The target was an antibiotic biosynthesis monooxygenase from Tannerellaceae.

Target sequence: MTSCNGNAQPAEQTETKEAPAPKKEKKTIVCRAVVKDGQQAAFTEVAHKLVEATRQEPGNVSYNLYQSPFDSTMFIFYEEYKDEAAFNAHANSEHFKAFSSAIPDMLAEELNIEQF

Starting minibinder sequence: MSDEPPPKRIRLTLRPEKEIDENGEIVPVLVATIEIEGDPDDDDIISMLGFFYTIISDMLAALRKKAQ

Modelled complex:
């Protein structure tokens, strides 16, 4: 059955016909990094370039880096993107590739990346 | 453990490590764990796995280039 085919207009599935549906889910990413002691400045320099470039992406809603006031080796990125396409553009960007290539030698422990 | 559905989560944990190969030489490796909970949407899984593949590949390549 599935005869209804009106796939060109799936209004029945979401019930919202407004382009800016209030239930559109932003993609939220949290990345946690623990860097080697003495590498905080080098990490922050590379990360600052990533933050600046990411914030210029049309689909980036927010991109913030936080450092613990109690342990300067601990960092968290909190990232929000409008949708999947926006996140994919970030994931494939040259500024992200530069960051991911630069940091492995700076990490003291694991890097943790989580979507909620 | 509980009958309440787990929250939807897609998580990568990456840890650079070193191993000794057959010749006694230290080689970089990357230990990766992927956890998927709560039955996330297929589109989320696909996009996040693609991203995980990319970052794993880039980080491992960087580690190996430096080891040379």
């Amino acid at each position: 059955m599935t005869s209804c085919n009106g796939n060109a207009q799936p209004a029945e599935q979401t019930e919202t016909k407004e382009a800016p549906a209030p239930k559109k889910e932003k993609k939220t990413i949290v990345c946690r990094a623990v860097v080697k002691d003495g590498q905080q400045a080098a990490f922050t320099e590379v990360a600052h370039k990533l933050v600046e470039a990411t914030r210029q992406e049309p689909g980036n809603v927010s991109y913030n880096l936080y450092q613990s006031p109690f342990d300067s080796t601990m960092f968290i990125f909190y990232e929000e993107y409008k949708d999947e396409a926006a996140f994919n553009a970030h994931a494939n960007s040259e500024h992200f590739k530069a960051f991911s290539s630069a940091i492995p030698d700076m990490l003291a422990e694991e890097l943790n990346i989580e979507q909620f | 453990m509980s009958d309440e559905p787990p929250p939807k989560r897609i998580r990568l944990t990456l840890r650079p490590e070193k191993e000794i190969d057959e010749n006694g030489e230290i080689v970089p490796v990357l230990v990766a764990t992927i956890e998927i909970e709560g039955d996330p949407d297929d589109d989320d899984i696909i996009s996040m796995l693609g991203f995980f593949y990319t970052i794993i590949s880039d980080m491992l390549a960087a580690l190996r280039k430096k080891a040379q």

All structures and outcomes described here were predicted by computation, and no binding was measured.

The L12Q/D44E/L63H variant of the starting design had far lower predicted affinity and was discarded. Binder strand residue L12 had lain against target I113, while helix residue D44 had formed a salt bridge with target K27 and L63 had touched target P104. The variant could not be placed reliably on the target, and the loss could not be assigned to one swap.

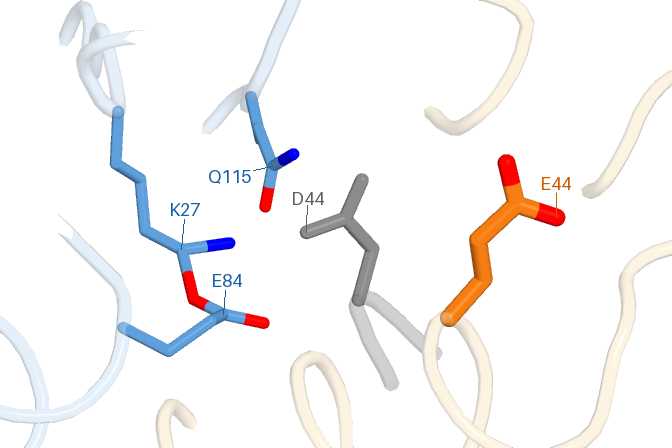
D44E laid onto the earlier pose, with the old side chain gray, the new one orange and target K27, E84 and Q115 blue. In every panel, a dashed line is a polar contact in that particular model; a bond that most other predictions lack is treated as absent in the text.

I10K/R11H/F51N ranked far lower than the starting design, with no dependable binding geometry. Binder I10 had paired with the backbone of target Q115, and R11 with the charge of target E114. Helix residue F51 had nestled among target F87, A91, F96 and I113, a nonpolar patch that a small amide would probably fill poorly, although that swap was not tested alone.

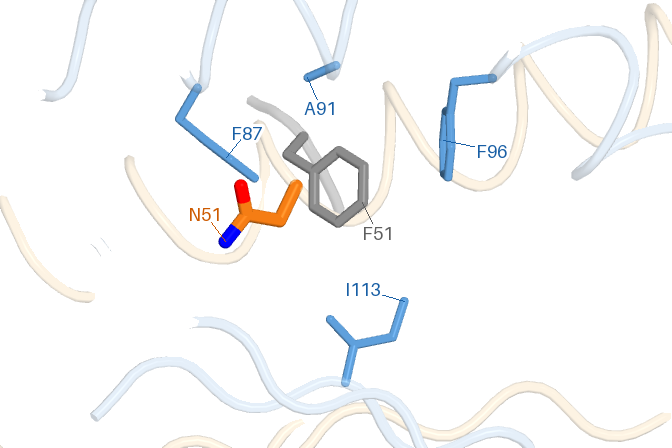
F51N laid onto the earlier pose near target F87, A91, F96 and I113.

S47H/M48L was predicted to be very damaging. In the binder helix, S47 had hydrogen-bonded to target E84, and M48 had rested against target I29, F87 and Q115. A bulky ring and a branched chain may have fitted badly here, but the model was too uncertain to tell.

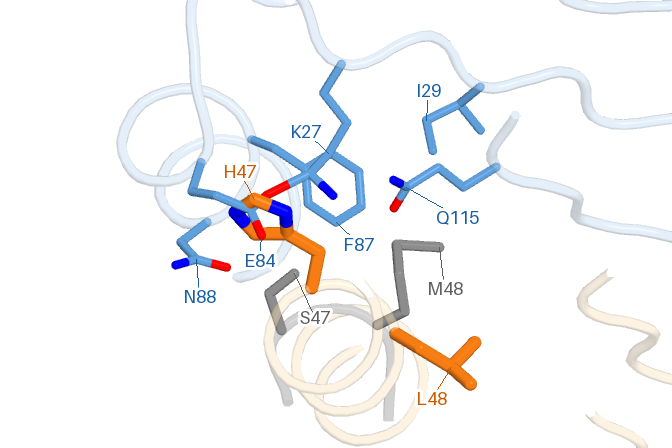
S47H/M48L laid onto the earlier pose near target I29, E84, F87 and Q115.

D44M alone was expected to hurt severely and left the binder's position unresolved. Methionine could replace neither the aspartate's salt bridge to target K27 nor its hydrogen bond to target Q115, suggesting that this site needed a polar side chain.

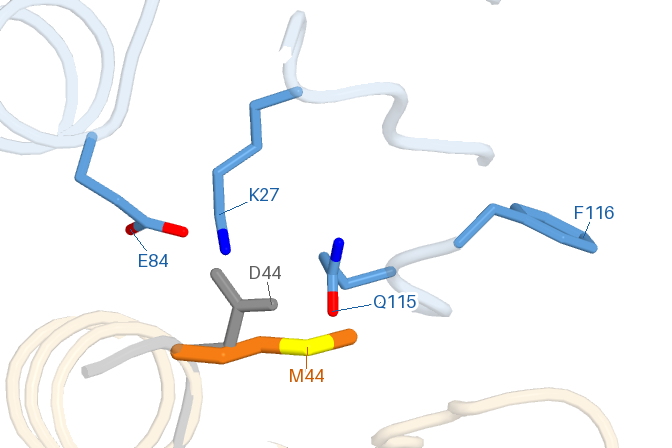
D44M beside target K27, E84 and Q115.

Predicted affinity also fell sharply with L14A, for which no trustworthy complex emerged. Binder L14 had bonded to target L111 through its backbone, which alanine could also do. The smaller side chain perhaps gave the strand too little support.

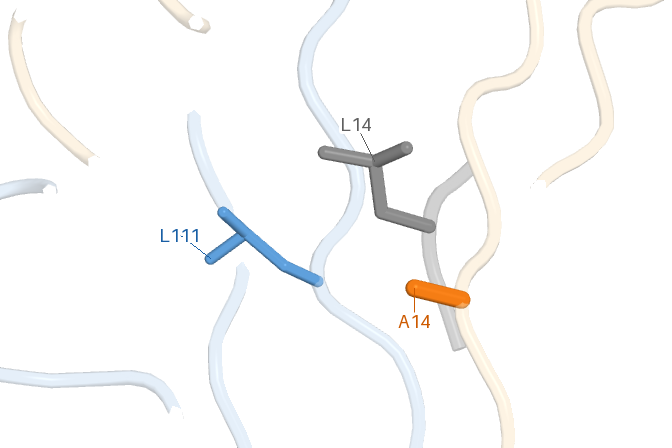
L14A laid onto the earlier pose beside target L111.

R9E/L12F ranked far below the starting design and had no well-defined placement. Binder R9 had formed a salt bridge with target E114, which glutamate would be expected to repel. Phenylalanine may also have crowded target I113, and the two effects could not be separated.

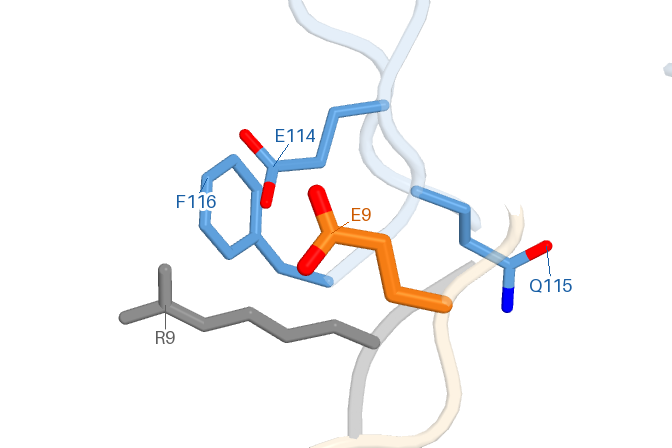
R9E laid onto the earlier pose near target E114, Q115 and F116.

L12M/I55L was predicted to be tolerated, without displacing the starting design. Binder M12 preserved both the backbone pairing and the nonpolar contact with target I113. In the helix, L55 still touched target F96 but no longer S100 or I113, so some looseness seemed acceptable there.

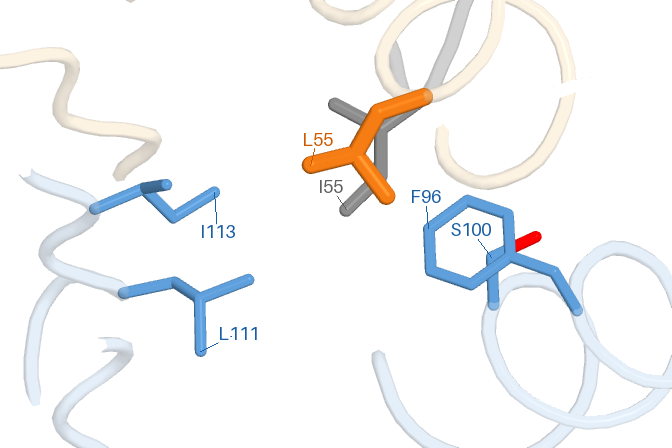
I55L among target F96, S100, L111 and I113.

L14V/G50N ranked higher and became the best design so far. Binder V14 kept the backbone bond to target L111 and added side-chain contact with it, while N50, like the glycine, had no persistent target partner. Valine suits strands and glycine tends to destabilize helices, so either swap could have contributed.

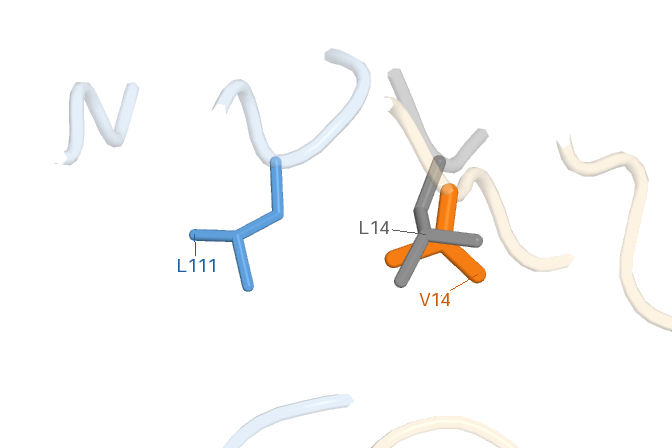
L14V beside target L111.

On this new background, M48T left predicted affinity about unchanged and was not kept. The shorter side chain retained target Q115 but lost I29 and F87. Binder T54 gained contact with target F96, possibly compensating.

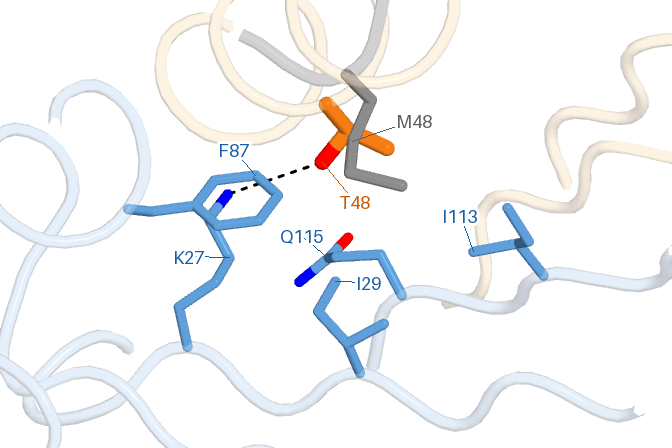
M48T near target I29, F87 and Q115.

D58H was predicted to be advantageous and was carried forward. In the binder helix, the aspartate had formed a salt bridge with target K97 and a hydrogen bond with S100. Histidine instead lay against both and hydrogen-bonded to target S101, while binder T54 gained a bond to the backbone of target A91. Fit along this target helix apparently mattered more than charge pairing.

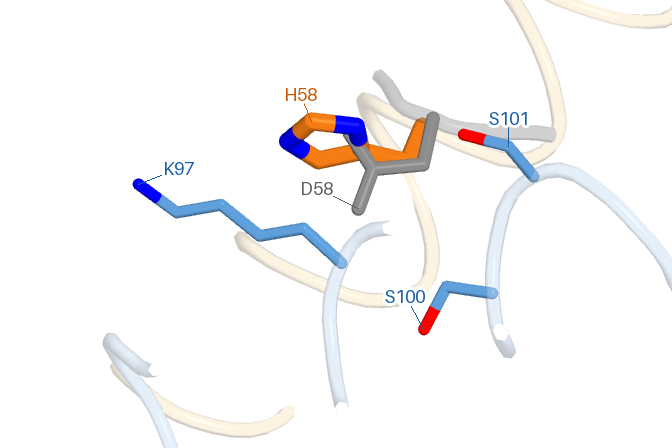
D58H beside target K97, S100 and S101.

D44S/L63I/K66R ranked level with the best design so far and was set aside. Binder S44 gave up target K27 and Q115 but hydrogen-bonded to E84, whose negative charge had sat close to the aspartate's. Binder I63 still touched target P104, and R66 maintained the salt bridge to target D105. The bridge to K27 thus seemed dispensable when another polar contact replaced it.

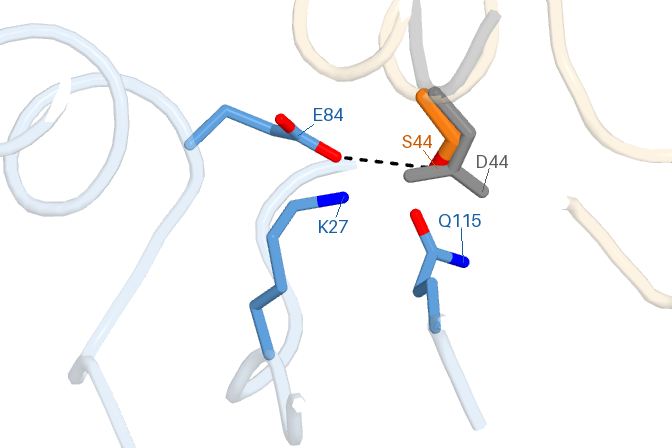
D44S near target K27, E84 and Q115.

P16V/D41E/S47Y was expected to hurt greatly. Binder strand position 16 lost target P104, and loop position 41 remained without a steady partner. Binder Y47 touched target K27, E84, F87 and N88, but traded the serine's hydrogen bonds to K27 and E84 for one to Q115, which binder D44 lost. The large ring may have disturbed this polar network, though its effect was not isolated.

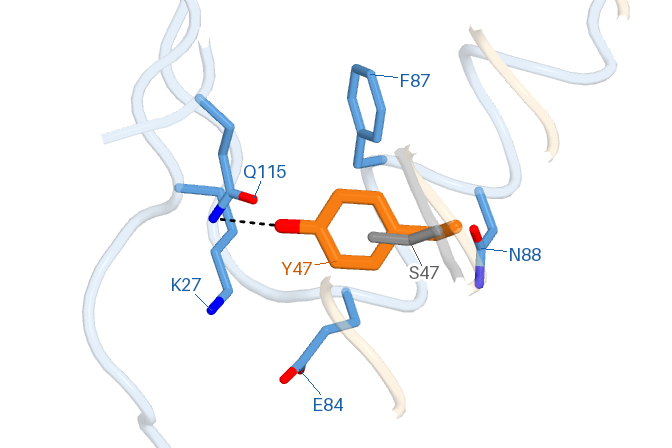
S47Y among target K27, E84, F87, N88 and Q115.

With S47D/M59I, predicted affinity was again much lower. Binder D47 hydrogen-bonded to target N88, but lost the serine's bonds and brought a negative charge near target E84. Binder I59 retained the methionine's contact with target P104, making repulsion at position 47 the more plausible, though unproven, cause.

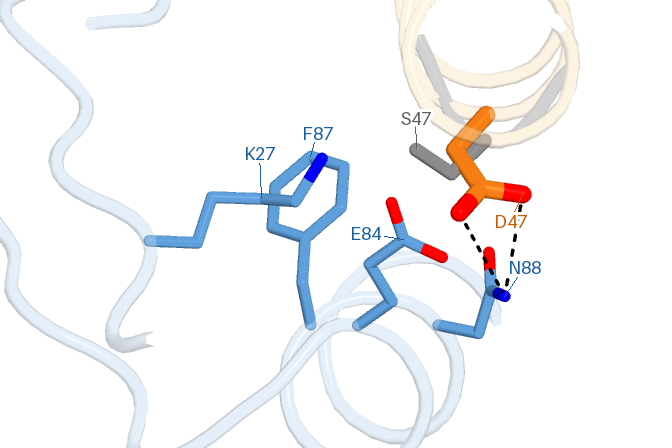
S47D near target K27, E84, F87 and N88.

L12M/E17D/H58Q was expected to help and became the best design so far. Binder M12 kept the leucine's contacts with target I113, and strand position 17 stayed free of lasting contacts. Binder Q58 lay along target K97, S100 and S101, without the histidine's hydrogen bond. Binder F51, I55 and M59 gained target H90, I113 and I103, respectively, suggesting a closer-fitting helix that no single swap could be credited with.

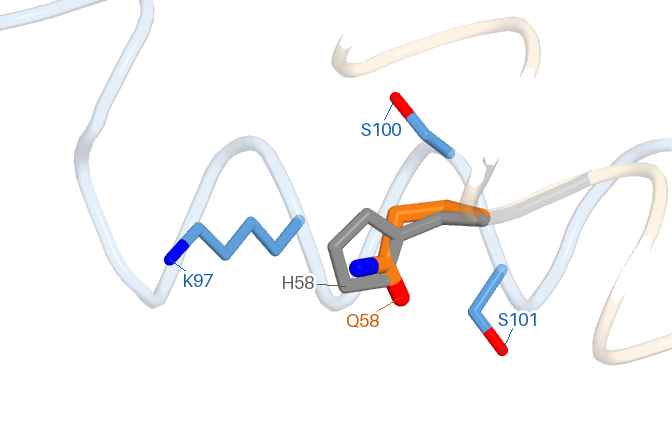
H58Q beside target K97, S100 and S101.

L63Q lowered predicted affinity and was dropped. Glutamine lost the leucine's contact with target P104, and binder P16, I55 and A62 also lost contacts. A nonpolar side chain against the proline ring probably helped hold this end of the helix down.

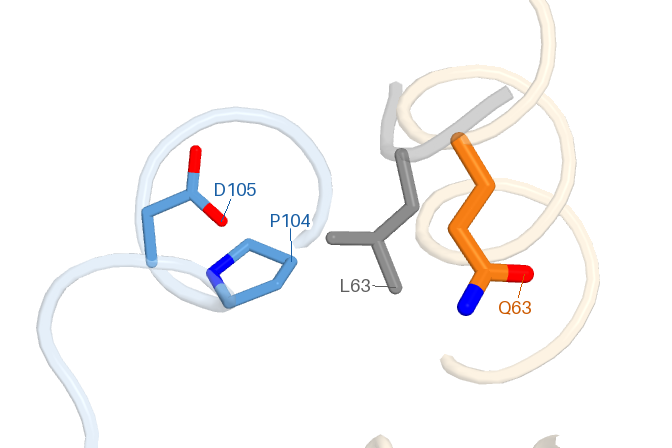
L63Q near target P104 and D105.

D43E was predicted to be neutral and was not adopted. At the start of the binder helix, the aspartate had only grazed target E84. Glutamate made fuller contact, but between like charges this probably offered little.

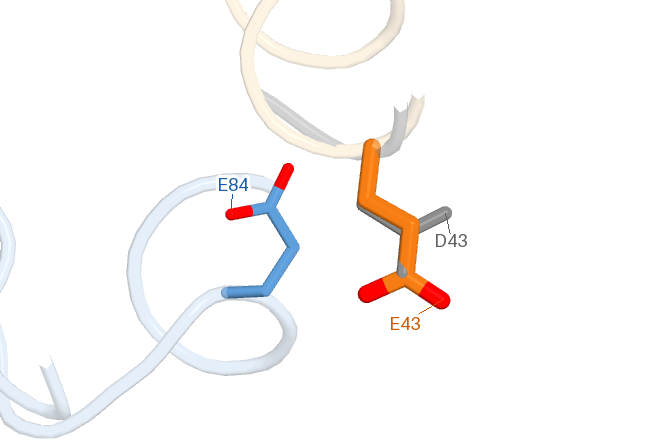
D43E beside target E84.

K8V/R15A/D44E made little difference to the ranking and was not retained. Binder loop residue V8 met target E114 and F116 more fully than lysine had met the target, and A15 still touched target E110. Binder E44 kept the hydrogen bond to target Q115 but lost the salt bridge to K27. Binder R9 exchanged its bridge to target E114 for a backbone bond with Q115, so gains and losses may have balanced.

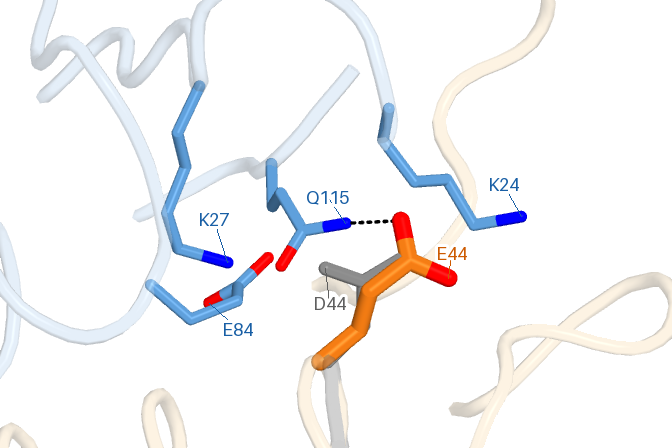
D44E near target K27, E84 and Q115.

R11F/T54Y ranked far lower and yielded no credible arrangement of the complex. Binder R11 had lain against target E114, while T54 had bonded to the backbone of target A91 and touched F96 and K97. Aromatic rings might have suited neither the acidic neighbor nor the close approach of the helices.

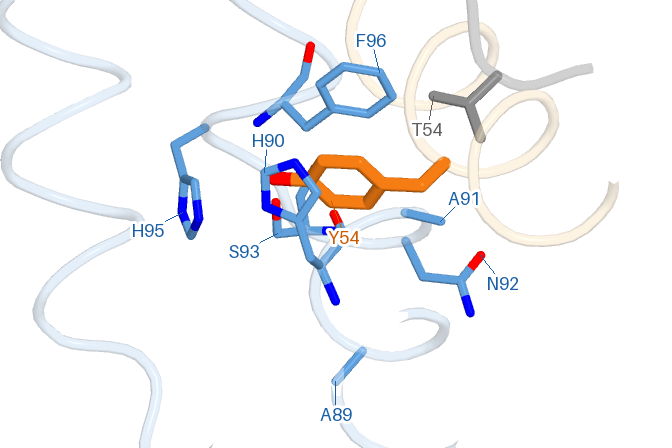
T54Y laid onto the earlier pose near target A91, N92 and F96.

The best design overall carried L12M/L14V/E17D/G50N/D58Q. It ranked far above the start and had a confidently modelled interface, in which binder N50 now hydrogen-bonded to target N92.

Final sequence: MSDEPPPKRIRMTVRPDKEIDENGEIVPVLVATIEIEGDPDDDDIISMLNFFYTIISQMLAALRKKAQ

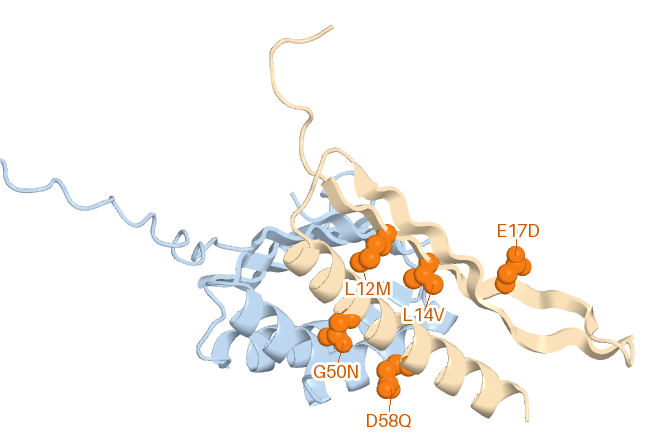
The final complex, with the target pale blue, the binder pale orange and side chains that differ from the start as orange spheres.

The predictions favored a binder strand pairing through positions 10, 12 and 14 with the backbone of target Q115, I113 and L111. Leucine or methionine suited position 12, valine or leucine suited 14, and arginines at 9 and 11 faced target E114. Along the binder helix, the favored design placed F51, F52 and I55 on the nonpolar patch formed by target F87, F96 and I113, and M59 and L63 on target P104. Polar residues bordered these: a hydrogen-bonding side chain at 44 and serine at 47 near target K27, E84 and Q115, threonine at 54, glutamine or histidine at 58, and a positive charge at 66 for target D105.

The clearest swaps to avoid, by prediction, were methionine at binder position 44, alanine at 14 and glutamine at 63. Bulky or acidic residues at 47, asparagine at 51, glutamate at 9 and aromatic rings at 11, 12 or 54 were also disfavored, although each was seen only alongside other swaps.